# Side-chain replacements in a nanobody against an actinomycete NIPSNAP protein

The starting design is a nanobody (VHH) with no reliably predicted position on its target, a NIPSNAP protein from Actinomycetes. All structures and binding changes here are computed, not measured. Residues are numbered sequentially along each chain, not by an antibody scheme.

Target: MKFELRTYRASDGKMPALLARFTDHTLAIFARHGMHSVGYWLREDDPSVLVYLLWHEGDPAKNWSDFKVDPDWVAARSASEVDGSLTASIEATFLDPVEALAVGDLPTK

Starting design: QVQLQESGGGLVQAGGSLRLSCAASGSISRILNMGWYRQAPGKQREFVAISLGTSTIYAGSVKGRFTISRDNAKNTVYLQMNSLEPEDTAVYYCNVITLRGPYWGQGTQVTVSA

Predicted starting complex, target first:
Amino acid sequence: MKFELRTYRASDGKMPALLARFTDHTLAIFARHGMHSVGYWLREDDPSVLVYLLWHEGDPAKNWSDFKVDPDWVAARSASEVDGSLTASIEATFLDPVEALAVGDLPTK
Amino acid sequence: QVQLQESGGGLVQAGGSLRLSCAASGSISRILNMGWYRQAPGKQREFVAISLGTSTIYAGSVKGRFTISRDNAKNTVYLQMNSLEPEDTAVYYCNVITLRGPYWGQGTQVTVSA
Repeated sequence: MKFELRTYRASDGKMPALLARFTDHTLAIFARHGMHSVGYWLREDDPSVLVYLLWHEGDPAKNWSDFKVDPDWVAARSASEVDGSLTASIEATFLDPVEALAVGDLPTK
Repeated sequence: QVQLQESGGGLVQAGGSLRLSCAASGSISRILNMGWYRQAPGKQREFVAISLGTSTIYAGSVKGRFTISRDNAKNTVYLQMNSLEPEDTAVYYCNVITLRGPYWGQGTQVTVSA
């Protein structure tokens, strides 16, 4: 069971384009590579920072390797980044769940 | 073990509507999110919509036409599909993410005729 917390800092002024790439391209490509979206958030104190959580089916290193060469991803990244990267930095941390602290369904609001 | 059962698929004319349902049963505590994916013949499975607790996310191609909702008391997720187009023709799969892994439904066929 493999969870991955990712933190993206958008390049200056690029958060709207970054979010659009997620909704229009990245989420679908994640799903076909066993990278299942758990949640997506902007930092309240700094909305230039996107935090999201993935659940990896299988091996995360393989999933990322396959994702990075996916033709739809290559095209989406190239098209969205003709004027530079949408991200200034990316951090990733793998997490193990603590079953004893697991809760039921996520809150609806 | 979680079991998922989709329903509500069928044949509809372009411009029409369908409502898909997916009920989760079995050992279904600790659901993190529920969603819908689809696969057209000869294509890869693609994302449609996901309910992430307090928020919803849609693929760009369905935004404004499709609405996802959940009934947490029944462990059921719905997809209301309006203004259907022939390009929406696919097998629609329910997906549930738990701490123990993803679960997929068997799929329900949606066919939109011109």

Each design is built on and compared with the working design, the best one up to that point. Its replacements are carried forward only if predicted binding improves.

## The binder's three CDR loops

For the binder carrying Ile31→Thr + Thr98→Ser, predicted association is disfavored relative to the starting design. CDR1 position 31 becomes more polar and CDR3 position 98 loses a methyl group. Neither binder has a dependable pose, so contacts cannot explain the decline.

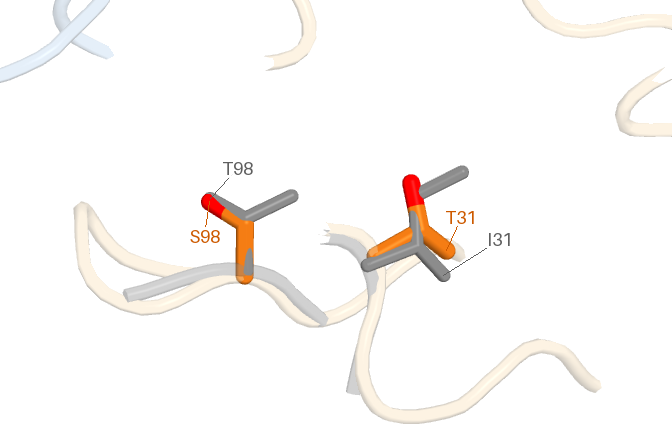
Ile31→Thr + Thr98→Ser, with the old binder overlaid on the new pose, old side chains gray and new ones orange; target residues, blue in close-ups, are too distant to appear here. In every panel, a dashed line is a polar contact in that particular model; some don't hold up in repeat predictions, and the text doesn't count them.

Asn33→Ala + Leu99→Arg is expected to bind worse. CDR1 gives up an amide and CDR3 trades a hydrophobic side chain for a positive charge, with the binder's placement still uncertain.

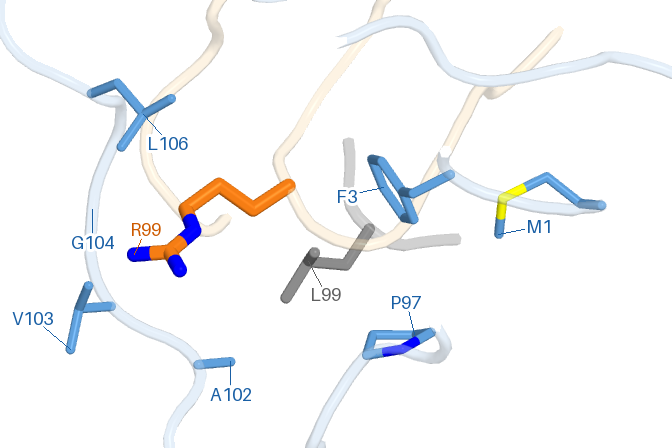
Leu99→Arg near target Phe3, Pro97 and Ala102.

Asn33→Thr + Leu99→Pro amounts to a predicted downgrade. Threonine branches close to the CDR1 backbone and proline restricts CDR3, but no trustworthy contacts show whether either matters.

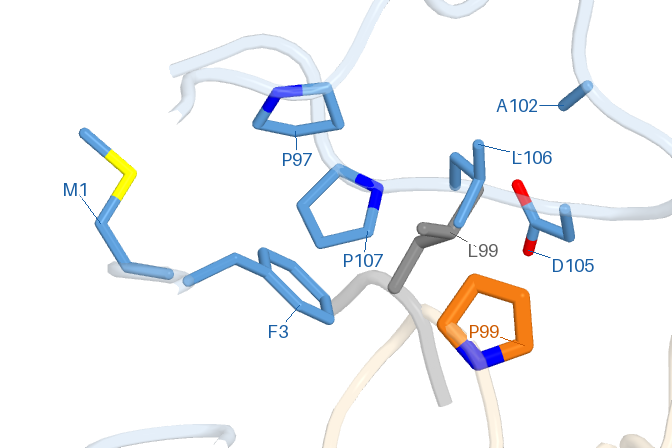
Leu99→Pro near target Phe3, Pro97 and Leu106.

The Asn95→Ser + Ile97→Thr variant is judged worse in modelled binding. Both CDR3 side chains shrink and gain a hydroxyl; the pose remains unresolved, as does the cause.

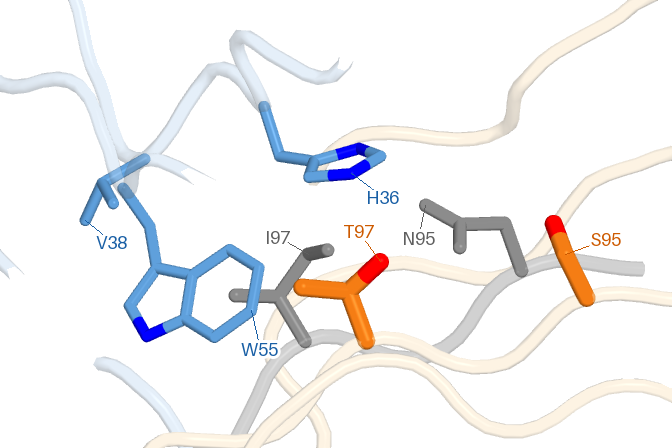
Asn95→Ser + Ile97→Thr with target His36, Val38 and Trp55.

With Asn33→Tyr + Leu52→Ser, computed binding drops. The pair adds an aromatic ring to CDR1 and removes hydrophobic bulk from CDR2 without settling the binder on a site.

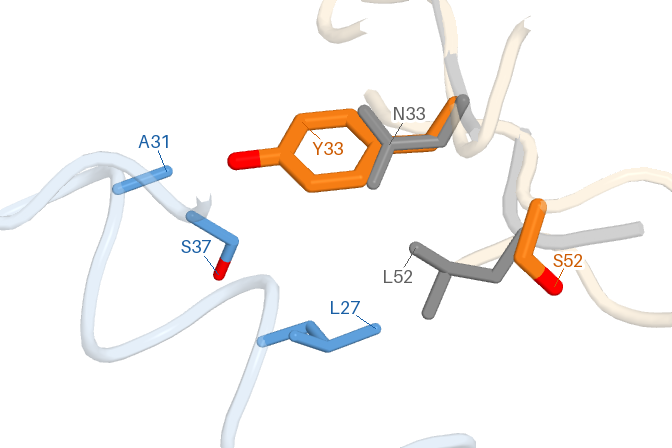
Asn33→Tyr + Leu52→Ser near target Leu27, Ala31 and Ser37, with the old binder overlaid on the new pose.

For the binder carrying Arg30→Gly, predicted association is about on par with the working design. Removing this long, charged CDR1 side chain has little apparent cost, though neither version is placed with confidence. Arg30 stays.

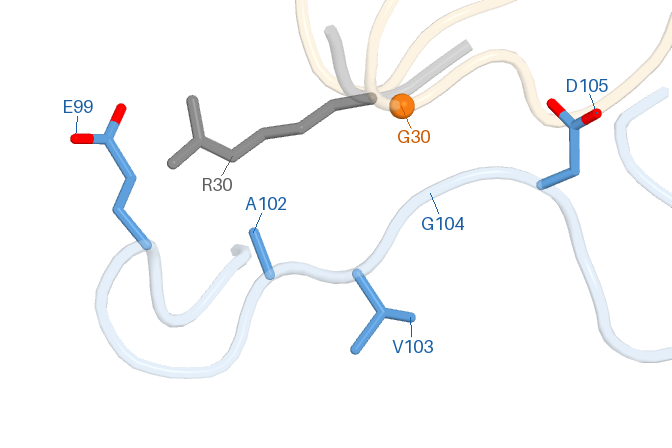
Arg30→Gly near target Glu99, Ala102 and Asp105.

Asn33→Arg is predicted to weaken binding. This suggests that a long cationic side chain suits this CDR1 position poorly, although there are no reliable contacts to say why.

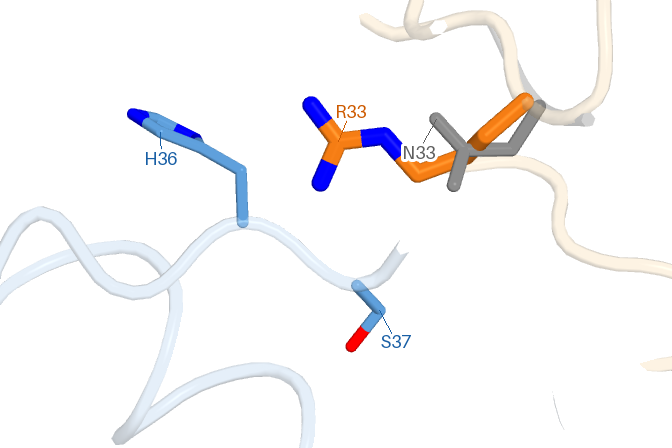
Asn33→Arg near target His36 and Ser37, with the old binder overlaid on the new pose.

Gly53→Tyr + Leu99→Thr is roughly neutral for modelled binding. CDR2 gains a large ring and CDR3 a smaller, more polar side chain. With the pose still in doubt, two negligible effects cannot be told from two that cancel.

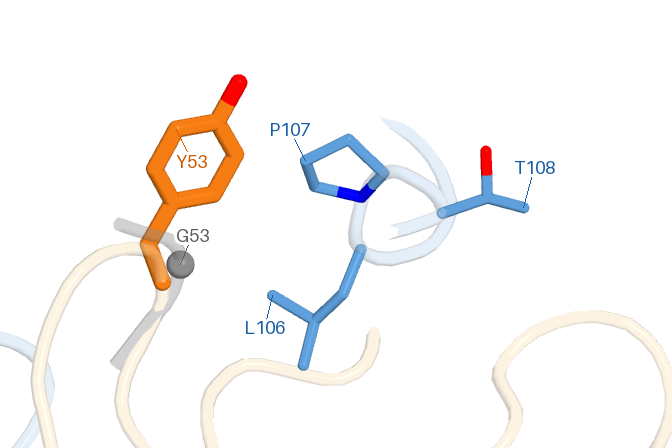
Gly53→Tyr near target Leu106, Pro107 and Thr108.

The Thr54→Leu + Pro102→Trp variant is computed to bind worse. Extra hydrophobic bulk in CDR2 and CDR3 yields no well-defined interface to interpret, and the starting sequence remains the working design.

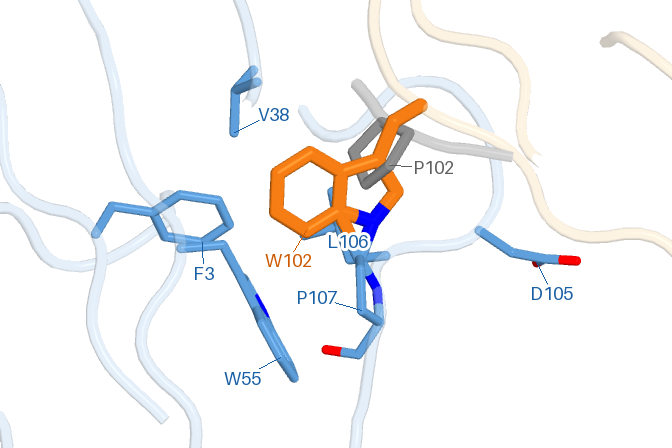
Pro102→Trp near target Phe3, Val38 and Trp55, with the old binder overlaid on the new pose.

## Around target strand residues 36 to 41

With Leu52→Phe + Arg100→Ser, predicted binding rises sharply, and this becomes the working design. The binder now has a well-defined pose. Its CDR2 Phe52 rests against target Gly39, Tyr40 and Trp41, while CDR3 Ser100 only grazes target Trp55.

A flat ring plausibly suits this stretch of strand, where glycine leaves the backbone accessible beside aromatic neighbors. Removing the arginine may also spare CDR3 from fitting a bulky charge near the target's tryptophan. Neither replacement is tested alone, so the gain belongs to the pair.

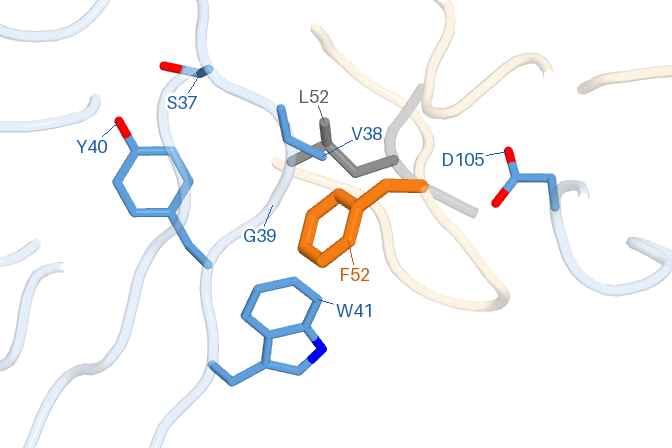
Leu52→Phe with target Gly39, Tyr40 and Trp41.

For the binder carrying Asn33→Ser, predicted association is favored, and the replacement is kept. Binder Asn33 hydrogen-bonds to the backbone of target Ser37 and Val38 and lies against Val38. Serine retains the Ser37 bond and the Val38 packing but gives up the Val38 bond, while binder Ile50 gains contact with target Ser37.

The smaller polar side chain may let the binder sit closer to the strand, outweighing the lost bond. A tight space here would also fit the earlier decline with arginine.

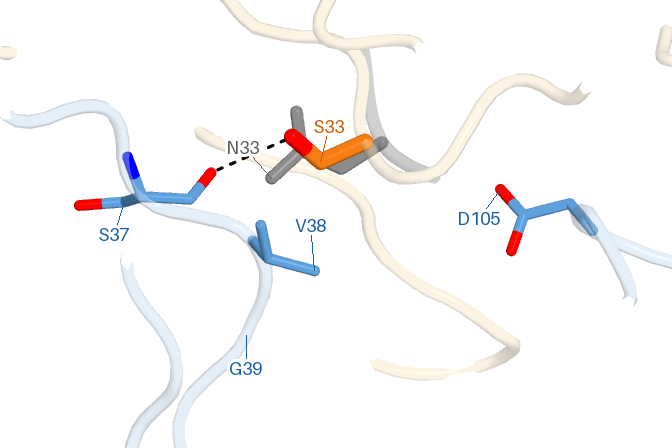
Asn33→Ser with target Ser37, Val38 and Gly39.

Leu32→Thr + Ser33→Asp is expected to bind far worse. In the working design, binder Leu32 nestles against target Phe3 and Val38, and Ser33 bonds to the target's Ser37 backbone. The variant can no longer be placed reliably. Threonine offers less nonpolar surface, and aspartate may bury a charge near backbone carbonyls to which it cannot donate a hydrogen bond. Either or both could be responsible.

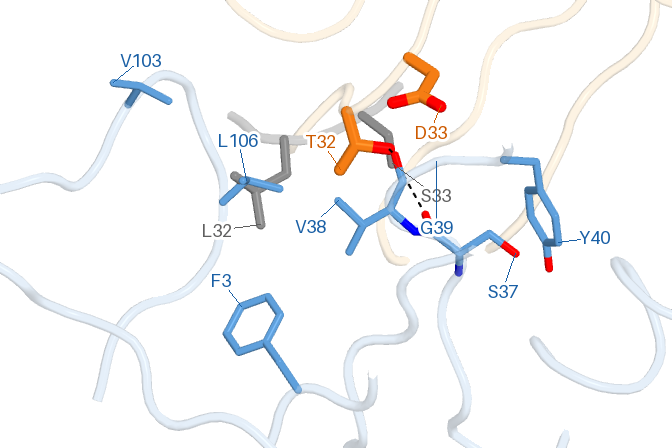
Leu32→Thr + Ser33→Asp near target Phe3, Ser37 and Val38.

## Target Phe3, Tyr40 and the C-terminal loop

Arg30→Lys + Ile50→Leu is a predicted upgrade, and both replacements enter the working design. Like the arginine before it, binder Lys30 lies against target loop residue Ala102 and hydrogen-bonds to its backbone. In CDR2, position 50 changes its target partner from Ser37 to Tyr40. Elsewhere, binder Gln44 loses a hydrogen bond to target Arg32.

Leucine branches farther from the backbone than isoleucine and may find a better nonpolar partner in the tyrosine ring. That is a plausible source of the gain, but its contribution cannot be separated from the lysine's.

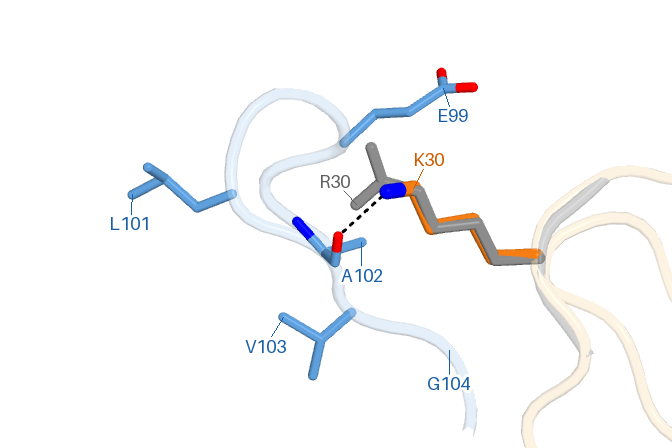
Arg30→Lys near target Glu99, Ala102 and Val103.

The Leu50→Ile + Leu99→Phe variant is judged worse in computed binding. Binder position 50 returns from target Tyr40 to Ser37, and binder Gln44 recovers its bond to target Arg32. In CDR3, Leu99 touches target Phe3 and Ala102 and hydrogen-bonds through its own backbone to target Trp55. Phenylalanine keeps that packing and also reaches target Pro97 and Glu99, but the backbone bond disappears.

The larger ring may push CDR3 out of position, and leaving Tyr40 may cost something too. Touching more of the target does not by itself improve the prediction.

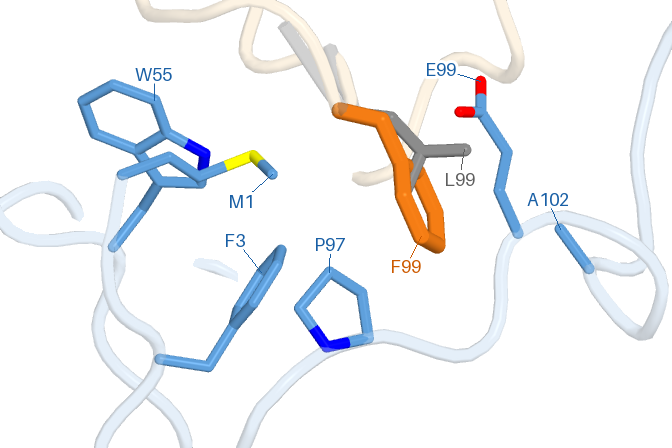
Leu99→Phe with target Phe3, Trp55, Pro97, Glu99 and Ala102.

With Lys30→Ser + Thr54→Gly, modelled binding holds about steady, and neither is adopted. Binder Ser30 lacks the lysine's hydrogen bond and only brushes target Ala102, Val103 and Asp105; binder Leu99 also loses touch with Ala102. Position 54 makes no consistent target contact in either form. The result suggests that contacts with this part of the target's loop contribute little, unless the glycine offsets their loss.

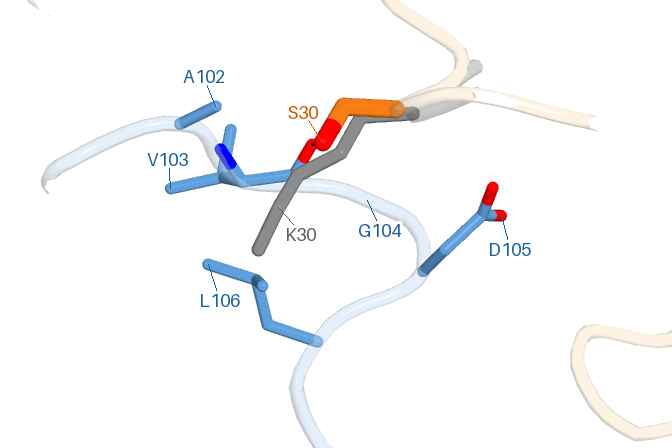
Lys30→Ser near target Ala102, Val103 and Asp105.

For the binder carrying Leu32→Ala, predicted association is disfavored. Leucine reaches target Phe3 and Val38, whereas alanine makes no lasting contact. A new contact between binder framework Asn72 and target Asp105 does not make up the difference. This single replacement suggests that position 32 needs enough hydrophobic length to cover the patch, which also fits the decline of the pair containing Thr32.

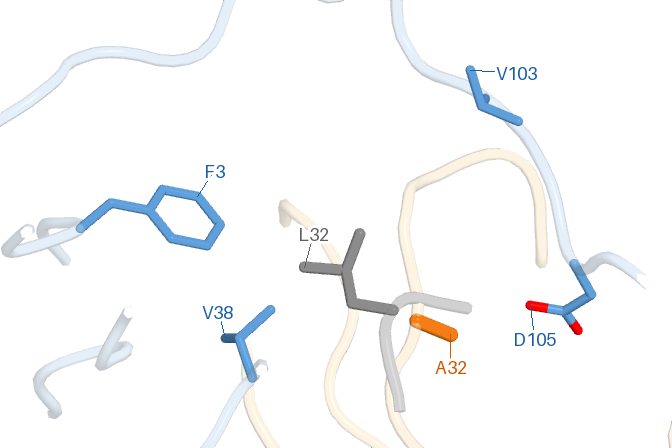
Leu32→Ala near target Phe3, Val38 and Asp105.

## The whole interface

The best design carries Arg30→Lys + Asn33→Ser + Ile50→Leu + Leu52→Phe + Arg100→Ser. It is predicted to bind far better than the starting design, and its interface is modelled with confidence.

Final design: QVQLQESGGGLVQAGGSLRLSCAASGSISKILSMGWYRQAPGKQREFVALSFGTSTIYAGSVKGRFTISRDNAKNTVYLQMNSLEPEDTAVYYCNVITLSGPYWGQGTQVTVSA

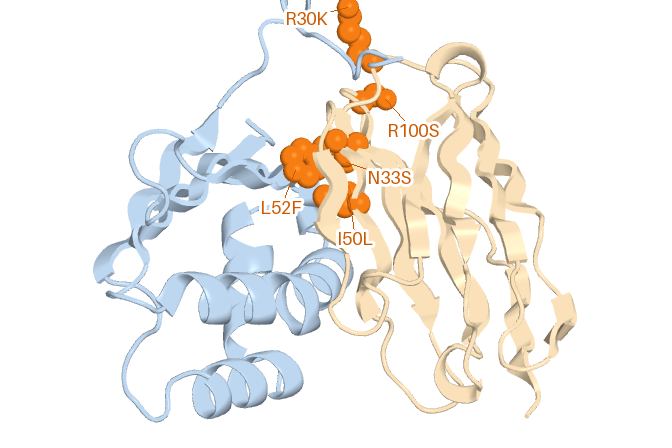
The final complex, with the target pale blue, the binder pale orange and the side chains that differ from the start as orange spheres.

The predictions favor a largely hydrophobic binder surface laid across the target's strands. Binder Phe52 covers target Gly39, Tyr40 and Trp41, with binder Leu50 and Ile57 also meeting Tyr40, and Leu32 covers target Phe3 and Val38. In CDR3, Ile97 and Pro102 lie against target His36 and Trp55, while Leu99 combines packing against target Phe3 with a backbone bond to Trp55.

The framework extends the interface onto the target's helical residues, though none of these positions is varied. Binder Tyr37 meets target Ala28 and Ala31, Phe47 meets target Thr23 and Leu27, and Trp104 meets target Ala31 and strand residue His36. Binder Gln44 rests against target Arg32, and the backbone of Gly60 bonds to target Asp24.

For this target, the predictions favor a leucine-sized hydrophobe at binder position 32 and a small hydrogen-bonding serine at 33, each supported by a single replacement. Paired replacements point to an aromatic ring at 52 together with a small residue at 100, and to leucine at 50 and 99. Position 30 appears tolerant. The predictions argue against shortening Leu32, against bulk or charge at 33, and, more tentatively, against enlarging 99 at the expense of its backbone hydrogen bond.